The target was a plasmid stabilization protein from Alphaproteobacteria.

Target sequence: MADIIVSQQAEDDFERLWRTIALDNDDAADRLLRAINVKIERLRIFPEIGRARDDLRPGARGLVHGSYLILYEYDAARDVVTIVTVVEGMRDLDRLF

Starting antibody Fv, numbered sequentially along each chain: VH: QVQLQESGPGLVKPSETLSLTCTVSGFSVSGNDLHWVRQAPGKGLEWLGVINYNGRTNYNTPFTSRLTISVDTSKNQFSLKLSSVTAADTAVYYCARQLSQALLHWGQGTLVTVSS VL: EIVLTQSPDFQSVTPKEKVTITCRASQSVSIRLHWYQQKPDQSPKLLIKHADILNSGIPSRFSGSGSGTDFTLTINSLEAEDAATYYCQQSKSLPSTFGQGTKLEIK

In silico complex, binder last:
Amino acid sequence: MADIIVSQQAEDDFERLWRTIALDNDDAADRLLRAINVKIERLRIFPEIGRARDDLRPGARGLVHGSYLILYEYDAARDVVTIVTVVEGMRDLDRLF
Amino acid sequence: QVQLQESGPGLVKPSETLSLTCTVSGFSVSGNDLHWVRQAPGKGLEWLGVINYNGRTNYNTPFTSRLTISVDTSKNQFSLKLSSVTAADTAVYYCARQLSQALLHWGQGTLVTVSS
Amino acid sequence: EIVLTQSPDFQSVTPKEKVTITCRASQSVSIRLHWYQQKPDQSPKLLIKHADILNSGIPSRFSGSGSGTDFTLTINSLEAEDAATYYCQQSKSLPSTFGQGTKLEIK
């Protein structure tokens, strides 16, 4: 099974998302993080199921949850998945270029 | 690299104020939830309090009259002051950064001994 | 204040065994329960957040379960480096609280 590393950028992105939703509803913020984590955990078994997103970042793959794109990389030689960032909507995608 | 480092006097006299500083790097003290936790020798972890990202503080009940947590954004530090200390306040003191409701990043801890 | 009670207080274990540690809350904490590992003379290290989410870089032999009042930390195949004290912590209600700790030793 692949190891999962969450980058500092992705940790900061998850915190920002949590805080934004928690202003209105703490339980909804918790449920979003948990739902995203369920998708991330599948990468331990299926590290290449994410759609290739070389258009955003060379070597990257993406998982989609609602309006969120979880951008990750898979190092097959080390069997390591790195969660690079979480972006919301088309507006956030433009910042990657 | 995210890092937190506690500093301050290792020895404090009874009835005086214990004063510690946590110096952080890899993130800004502003916009973060920052905690103090202590551990008496041979004992478990005791939560002391938090200063949240908007500057609001919350202290554990036994400490509400003695504890102050504050930030200094210009030095990228946050601090603890505990007044009127006794031998019961002897402990290792940790600063910690909260992410996703959990204490993800911890300082290495500093032992403070309260003794005459 | 929400009291967290861990069980057992101490356990001596053989490598490769499955280890289960429990944490019971005096009232519901939903899923806002977190697990930490602390080795002698070291800072606590986050293992599991929100009852069952493995922290970055933590080996998959660690797992968590539960919600509400009853929570479990499981180490599926103990390794020698897992000898440590384990704490649960709730972040549902202020003041935040820790369990009393569970010390694991290697036989």

All structures and effects on binding were estimates from a structure prediction model, presumably reasonable but not measured.

## Design 1

Heavy-chain Gln101 in CDR-H3 was mutated to Arg, and binding was expected to fall sharply relative to the starting design. The glutamine had rested against target Trp18. With arginine, the antibody could not be placed reliably on the target, so no new contacts were available to explain the loss. The starting design remained the running best.

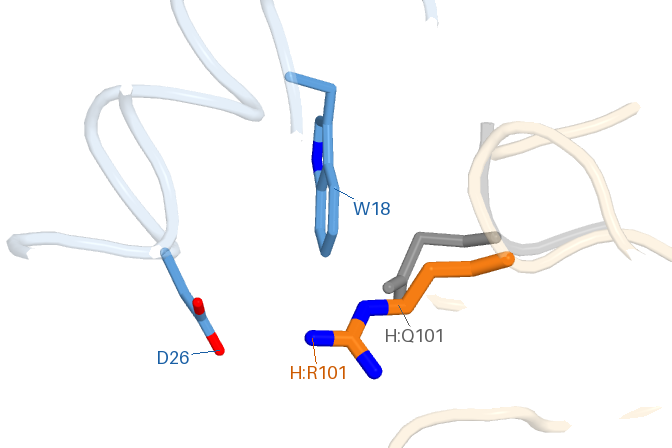
Heavy-chain Gln101 to Arg near target Trp18 and Asp26, with the old side chain gray, the new one orange and target residues blue. These views use one predicted model apiece and draw its polar contacts as dashes; only those that persist from model to model count as bonds in the text.

## Design 2

The sequence containing light-chain Leu54 to Arg, in CDR-L2, was predicted to bind more tightly. Leucine had only grazed target Glu41 and Arg44, whereas the longer, positive arginine formed a salt bridge with Glu41. That pairing apparently outweighed repulsion from nearby Arg44. The mutation was carried forward.

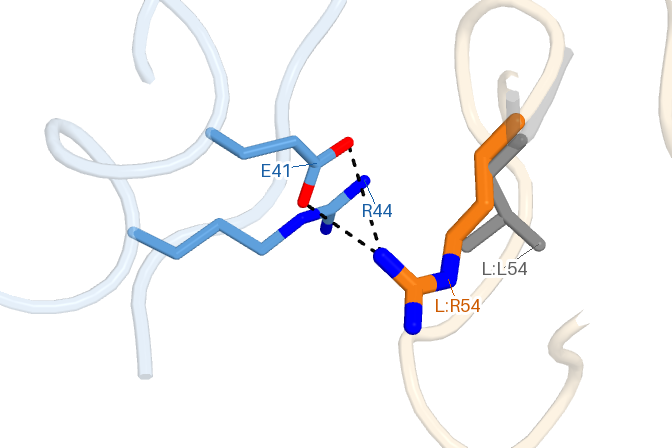
Light-chain Leu54 to Arg beside target Glu41 and Arg44.

## Design 3

The light-chain Ser56 to Leu variant, in CDR-L2, was expected to bind far less tightly than the running best. Serine had lain against Ile5 and Val6 on a target strand and hydrogen-bonded to the Val6 backbone. A leucine side chain cannot make that bond, which may be why no dependable binding position emerged. Serine was kept.

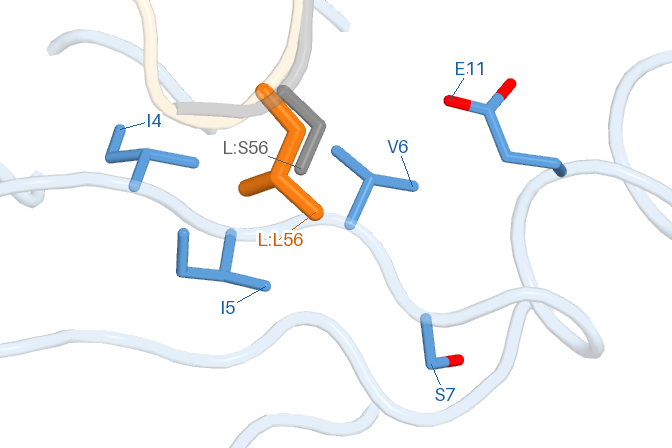
Light-chain Ser56 to Leu, overlaid on the earlier pose, with target Ile4, Ile5, Val6, Ser7 and Glu11.

## Design 4

With heavy-chain Asp33 to Leu (CDR-H1), light-chain Ser30 to Asp (CDR-L1) and light-chain Arg54 to Phe, binding was expected to drop steeply. The modelled complex was too uncertain to assign contacts. Two mutations removed side chains that had formed salt bridges, heavy-chain Asp33 with target Arg19 and light-chain Arg54 with target Glu41. The third put an acid where serine had brushed target Asp30. Any could have contributed, and none was kept.

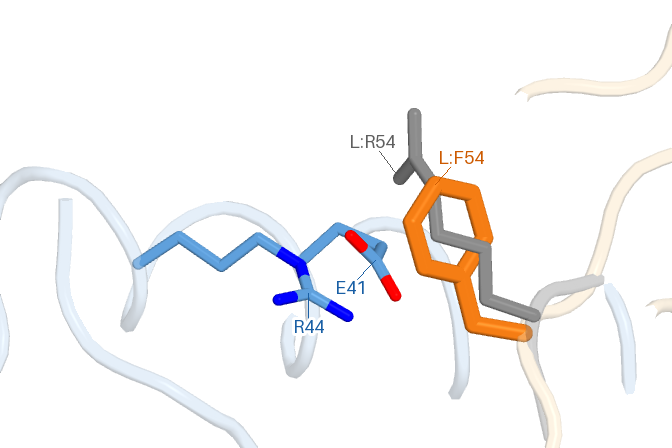
Light-chain Arg54 to Phe with target Glu41 and Arg44.

## Design 5

The sequence containing light-chain Ile31 to Glu, in CDR-L1, bound far more tightly in the prediction. Isoleucine had touched target Asp30 and Arg34. Glutamate lay against Arg34 alone, and light-chain His50 gained a backbone hydrogen bond to that arginine. An acidic side chain plausibly suited this positive neighbor, although no salt bridge formed between them. This became the running best.

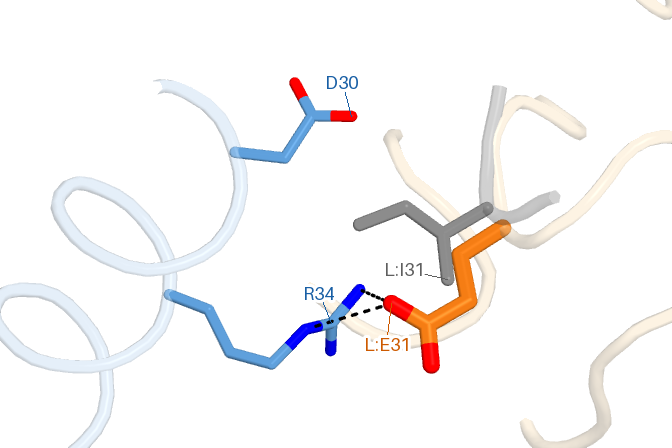
Light-chain Ile31 to Glu beside target Asp30 and Arg34.

## Design 6

The variant combining heavy-chain Arg97 to His and Gln101 to Tyr (CDR-H3) with light-chain Ile53 to Glu (CDR-L2) was expected to bind much less tightly. Arg97 had formed a salt bridge with target Asp12, while Gln101 and Ile53 had contacted target Trp18 and Asn37, respectively. The variant had no trustworthy placement. Histidine, being mostly neutral, would replace arginine poorly, but its effect could not be separated from the others. All three were dropped.

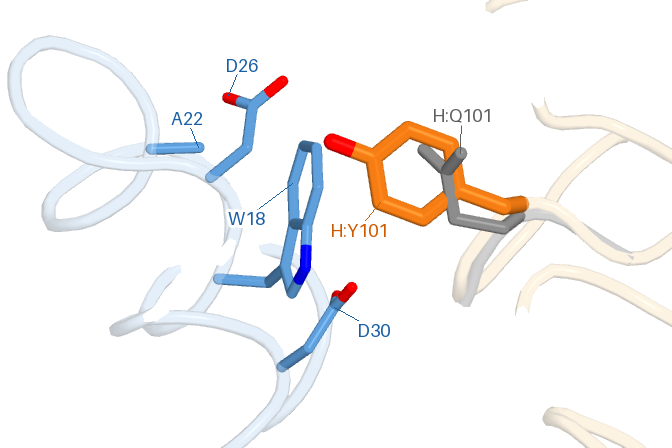
Heavy-chain Gln101 to Tyr, overlaid on the earlier pose, with target Trp18, Ala22, Asp26 and Asp30.

## Design 7

After light-chain Ser56 to Tyr, binding was expected to decrease greatly. Tyrosine pressed against target Ile4, Val6 and Ile40 and hydrogen-bonded to Asn37, but the bond to the Val6 backbone disappeared. So did the salt bridges from light-chain Lys49 and Arg54 to target Glu11 and Glu41, and the contact of heavy-chain Leu104 with Glu11. Together with the leucine result, this suggested that the site needed a small polar residue. Serine stayed.

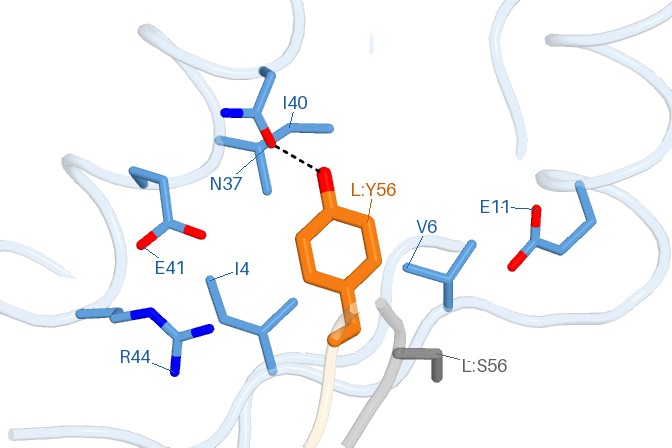
Light-chain Ser56 to Tyr among target Ile4, Val6, Glu11, Asn37, Ile40, Glu41 and Arg44.

## Design 8

The sequence containing light-chain Glu31 to Ile, Ile53 to Met and Arg54 to Leu was predicted to bind far more loosely. Methionine preserved the contact with target Asn37, but the salt bridge to target Glu41 and the backbone hydrogen bond between light-chain His50 and target Arg34 were lost. Reversing both earlier gains was the likely cause. The running best was unchanged.

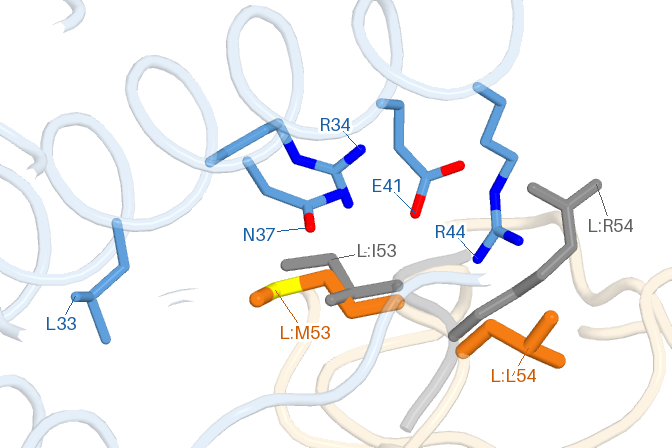
Light-chain Ile53 to Met and Arg54 to Leu with target Leu33, Arg34, Asn37, Glu41 and Arg44.

## Design 9

Light-chain Ile53 to Met alone was expected to bind about as well as the running best. Methionine retained the contact with target Asn37 and also reached Arg34, without evident benefit. Either hydrophobic side chain seemed to fit, which supported attributing the previous loss to the two reversions. Isoleucine was retained.

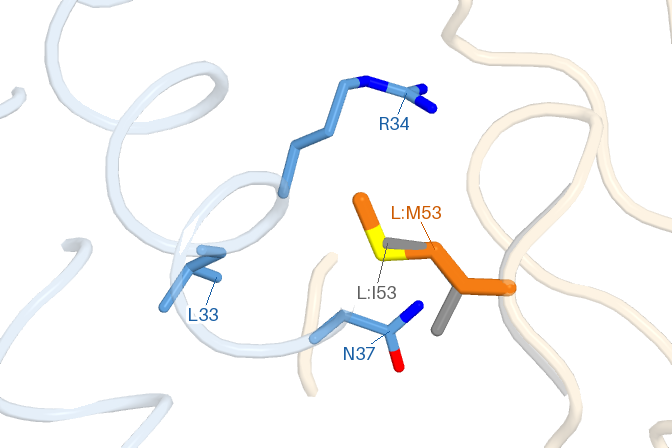
Light-chain Ile53 to Met beside target Leu33, Arg34 and Asn37.

## Design 10

With heavy-chain Gly31 to Gln, in CDR-H1, binding was expected to stay roughly level. Both residues made a backbone hydrogen bond to target Arg19, and the added side chain found no partner on the target, which probably explained the small effect. The mutation was not adopted.

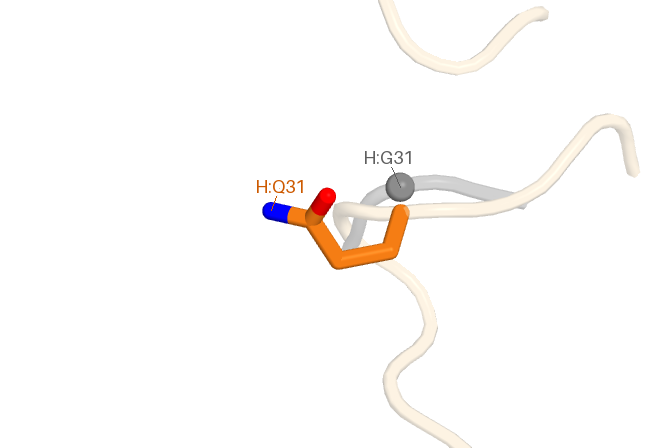
Heavy-chain Gly31 to Gln, with no target residue near enough to be drawn.

## Design 11

The sequence containing light-chain Glu31 to Asp was computed to bind more loosely. Where glutamate had simply rested on target Arg34, aspartate formed a salt bridge with it, but the shorter side chain also held its negative charge close to target Asp30. Repulsion may have cost more than the bridge returned. Glutamate stayed.

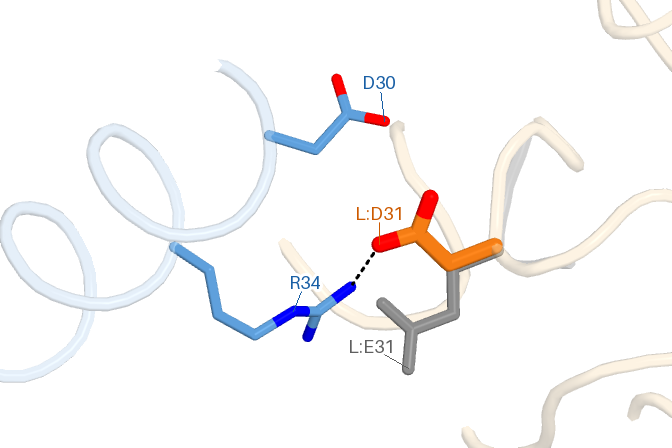
Light-chain Glu31 to Asp with target Asp30 and Arg34.

## Design 12

The variant with heavy-chain Asn52 to Tyr (CDR-H2), Gln98 to Glu and Gln101 to Arg (both CDR-H3) was expected to bind more tightly than the running best. Positions 52 and 98 made no consistent target contact before or after, and Arg101 lay against target Trp18 as glutamine had.

Elsewhere in the heavy chain, Ser100 gained a hydrogen bond to target Glu15 and a contact with Trp18, while Gly31 and Tyr53 let go of target Arg19, and Leu104 of target Glu11. The loops may have settled differently. Arg101 had fared very poorly alone in Design 1, so its effect seemed to depend on the surrounding sequence. No single mutation could be credited, and all three were carried forward.

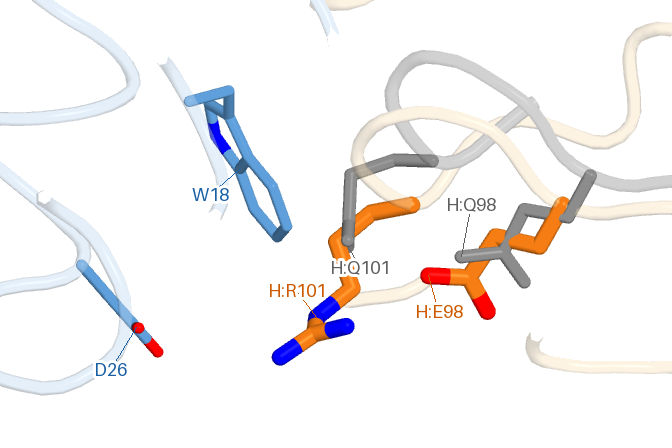
Heavy-chain Gln101 to Arg and Gln98 to Glu with target Trp18 and Asp26.

## Design 13

Once heavy-chain Glu98 to Arg was combined with light-chain Ile53 to Met and Arg54 to Leu, binding was expected to decrease. In the heavy chain, Arg98 paired with target Glu15 but sat near the like-charged Arg19. Arg101 gained salt bridges to target Asp26 and Asp30, while Ser100 lost its recently acquired contacts. In the light chain, Met53 kept isoleucine's contacts, Leu54 gave up the bridge to target Glu41, and Arg32 no longer packed against target Asp26. The new salt bridges apparently did not cover these losses, and the set was discarded.

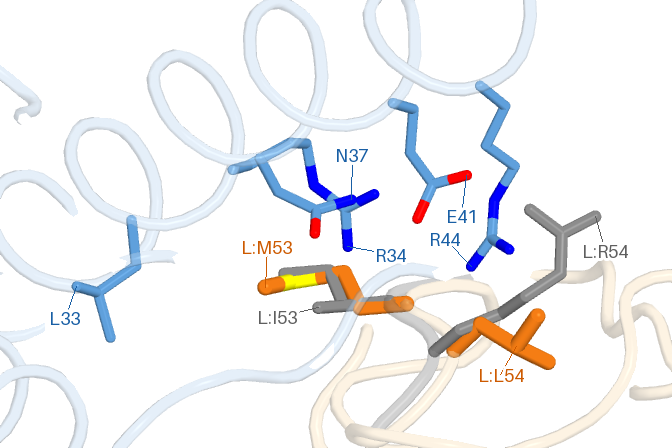
Light-chain Ile53 to Met and Arg54 to Leu near target Leu33, Arg34, Asn37, Glu41 and Arg44.

## Design 14

The sequence containing heavy-chain Gly26 to Gln, in CDR-H1, was predicted to bind with about unchanged tightness. The backbone hydrogen bond to target Gln8 persisted, and the new side chain appeared to add nothing. Glycine was kept.

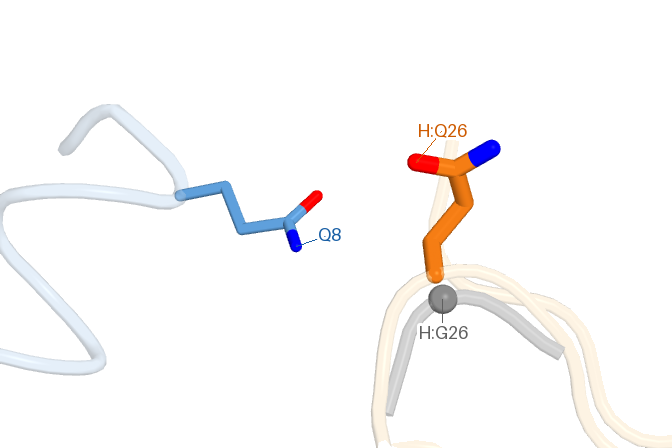
Heavy-chain Gly26 to Gln beside target Gln8.

## Design 15

The variant with heavy-chain Ser100 to Val and light-chain Ile53 to Glu and Arg54 to His was expected to bind far less tightly. Valine touched target Glu15 and Trp18 and kept the backbone hydrogen bond to Glu15 but, lacking a hydroxyl, lost the second one. In the light chain, Glu53 kept target Asn37 but lost Arg34, His54 only skimmed target Glu41 and Arg44, and Arg32 stopped packing against target Asp26.

Heavy-chain Tyr53, Arg101 and Leu104 gained contacts with target Arg19, Asp26 and Glu11, respectively. The lost hydrogen bond and Glu41 salt bridge may have mattered more, though no mutation was isolated. None was kept.

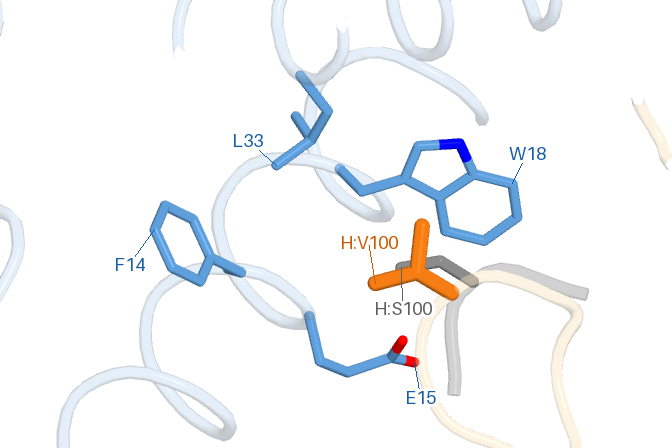
Heavy-chain Ser100 to Val among target Phe14, Glu15, Trp18 and Leu33.

## Design 16

With light-chain His50 to Tyr, in CDR-L2, binding was expected to fall far below that of the running best. Tyrosine kept the backbone hydrogen bond to target Arg34 and added packing and a hydrogen bond with target Asp30. These contacts did not explain the loss. Histidine stayed.

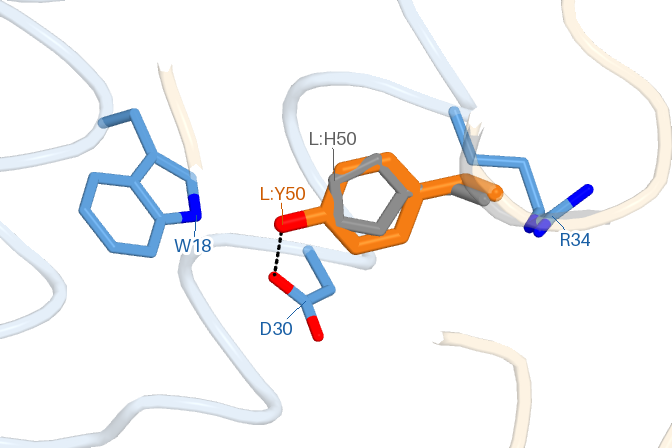
Light-chain His50 to Tyr with target Trp18, Asp30 and Arg34.

## Overall best design

Design 12 was the best overall, with a confidently modelled interface and far stronger predicted binding than the start. It carried light-chain Ile31 to Glu and Leu54 to Arg, and heavy-chain Asn52 to Tyr, Gln98 to Glu and Gln101 to Arg.

Final sequence: VH: QVQLQESGPGLVKPSETLSLTCTVSGFSVSGNDLHWVRQAPGKGLEWLGVIYYNGRTNYNTPFTSRLTISVDTSKNQFSLKLSSVTAADTAVYYCARELSRALLHWGQGTLVTVSS VL: EIVLTQSPDFQSVTPKEKVTITCRASQSVSERLHWYQQKPDQSPKLLIKHADIRNSGIPSRFSGSGSGTDFTLTINSLEAEDAATYYCQQSKSLPSTFGQGTKLEIK

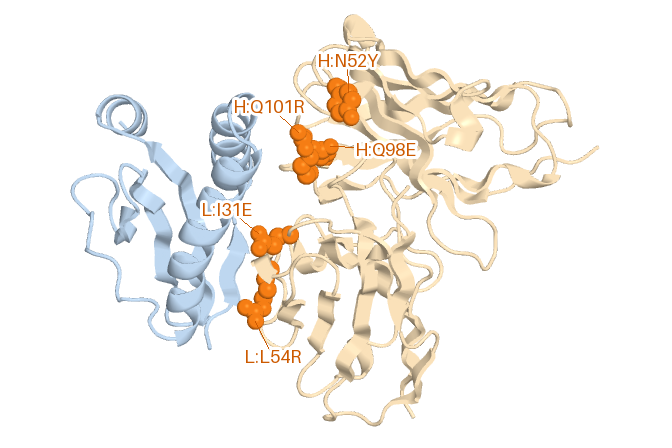
The final complex, with the target pale blue, the antibody pale orange and side chains that differ from the start as orange spheres.

## What the predictions favored

The predictions favored matching the charges on the target's helices. In the light chain, the clearest preferences were Arg54 opposite target Glu41 and Glu31 against target Arg34. Light-chain Arg32 paired with target Asp26 and Asp30, and Asp52 with target Arg34, though neither was varied. On that chain, position 50 preferred histidine to tyrosine, position 53 accepted isoleucine or methionine, and small Ser56 and Gly57 hydrogen-bonded to the target strand.

In the heavy chain, acidic Asp33 and basic Arg97 paired with target Arg19 and Asp12, while Leu99, the hydroxyl-bearing Ser100 and Arg101 covered target Glu15 and Trp18. Arg101 was favored only alongside Tyr52 and Glu98, with the improved light chain. Glutamine at heavy-chain position 26 or 31 made little difference.

The predictions argued against bulky residues at light-chain position 56, a short acid at light-chain position 31 near target Asp30, and giving up the salt bridge to target Glu41. Extra contacts alone did not ensure tighter predicted binding.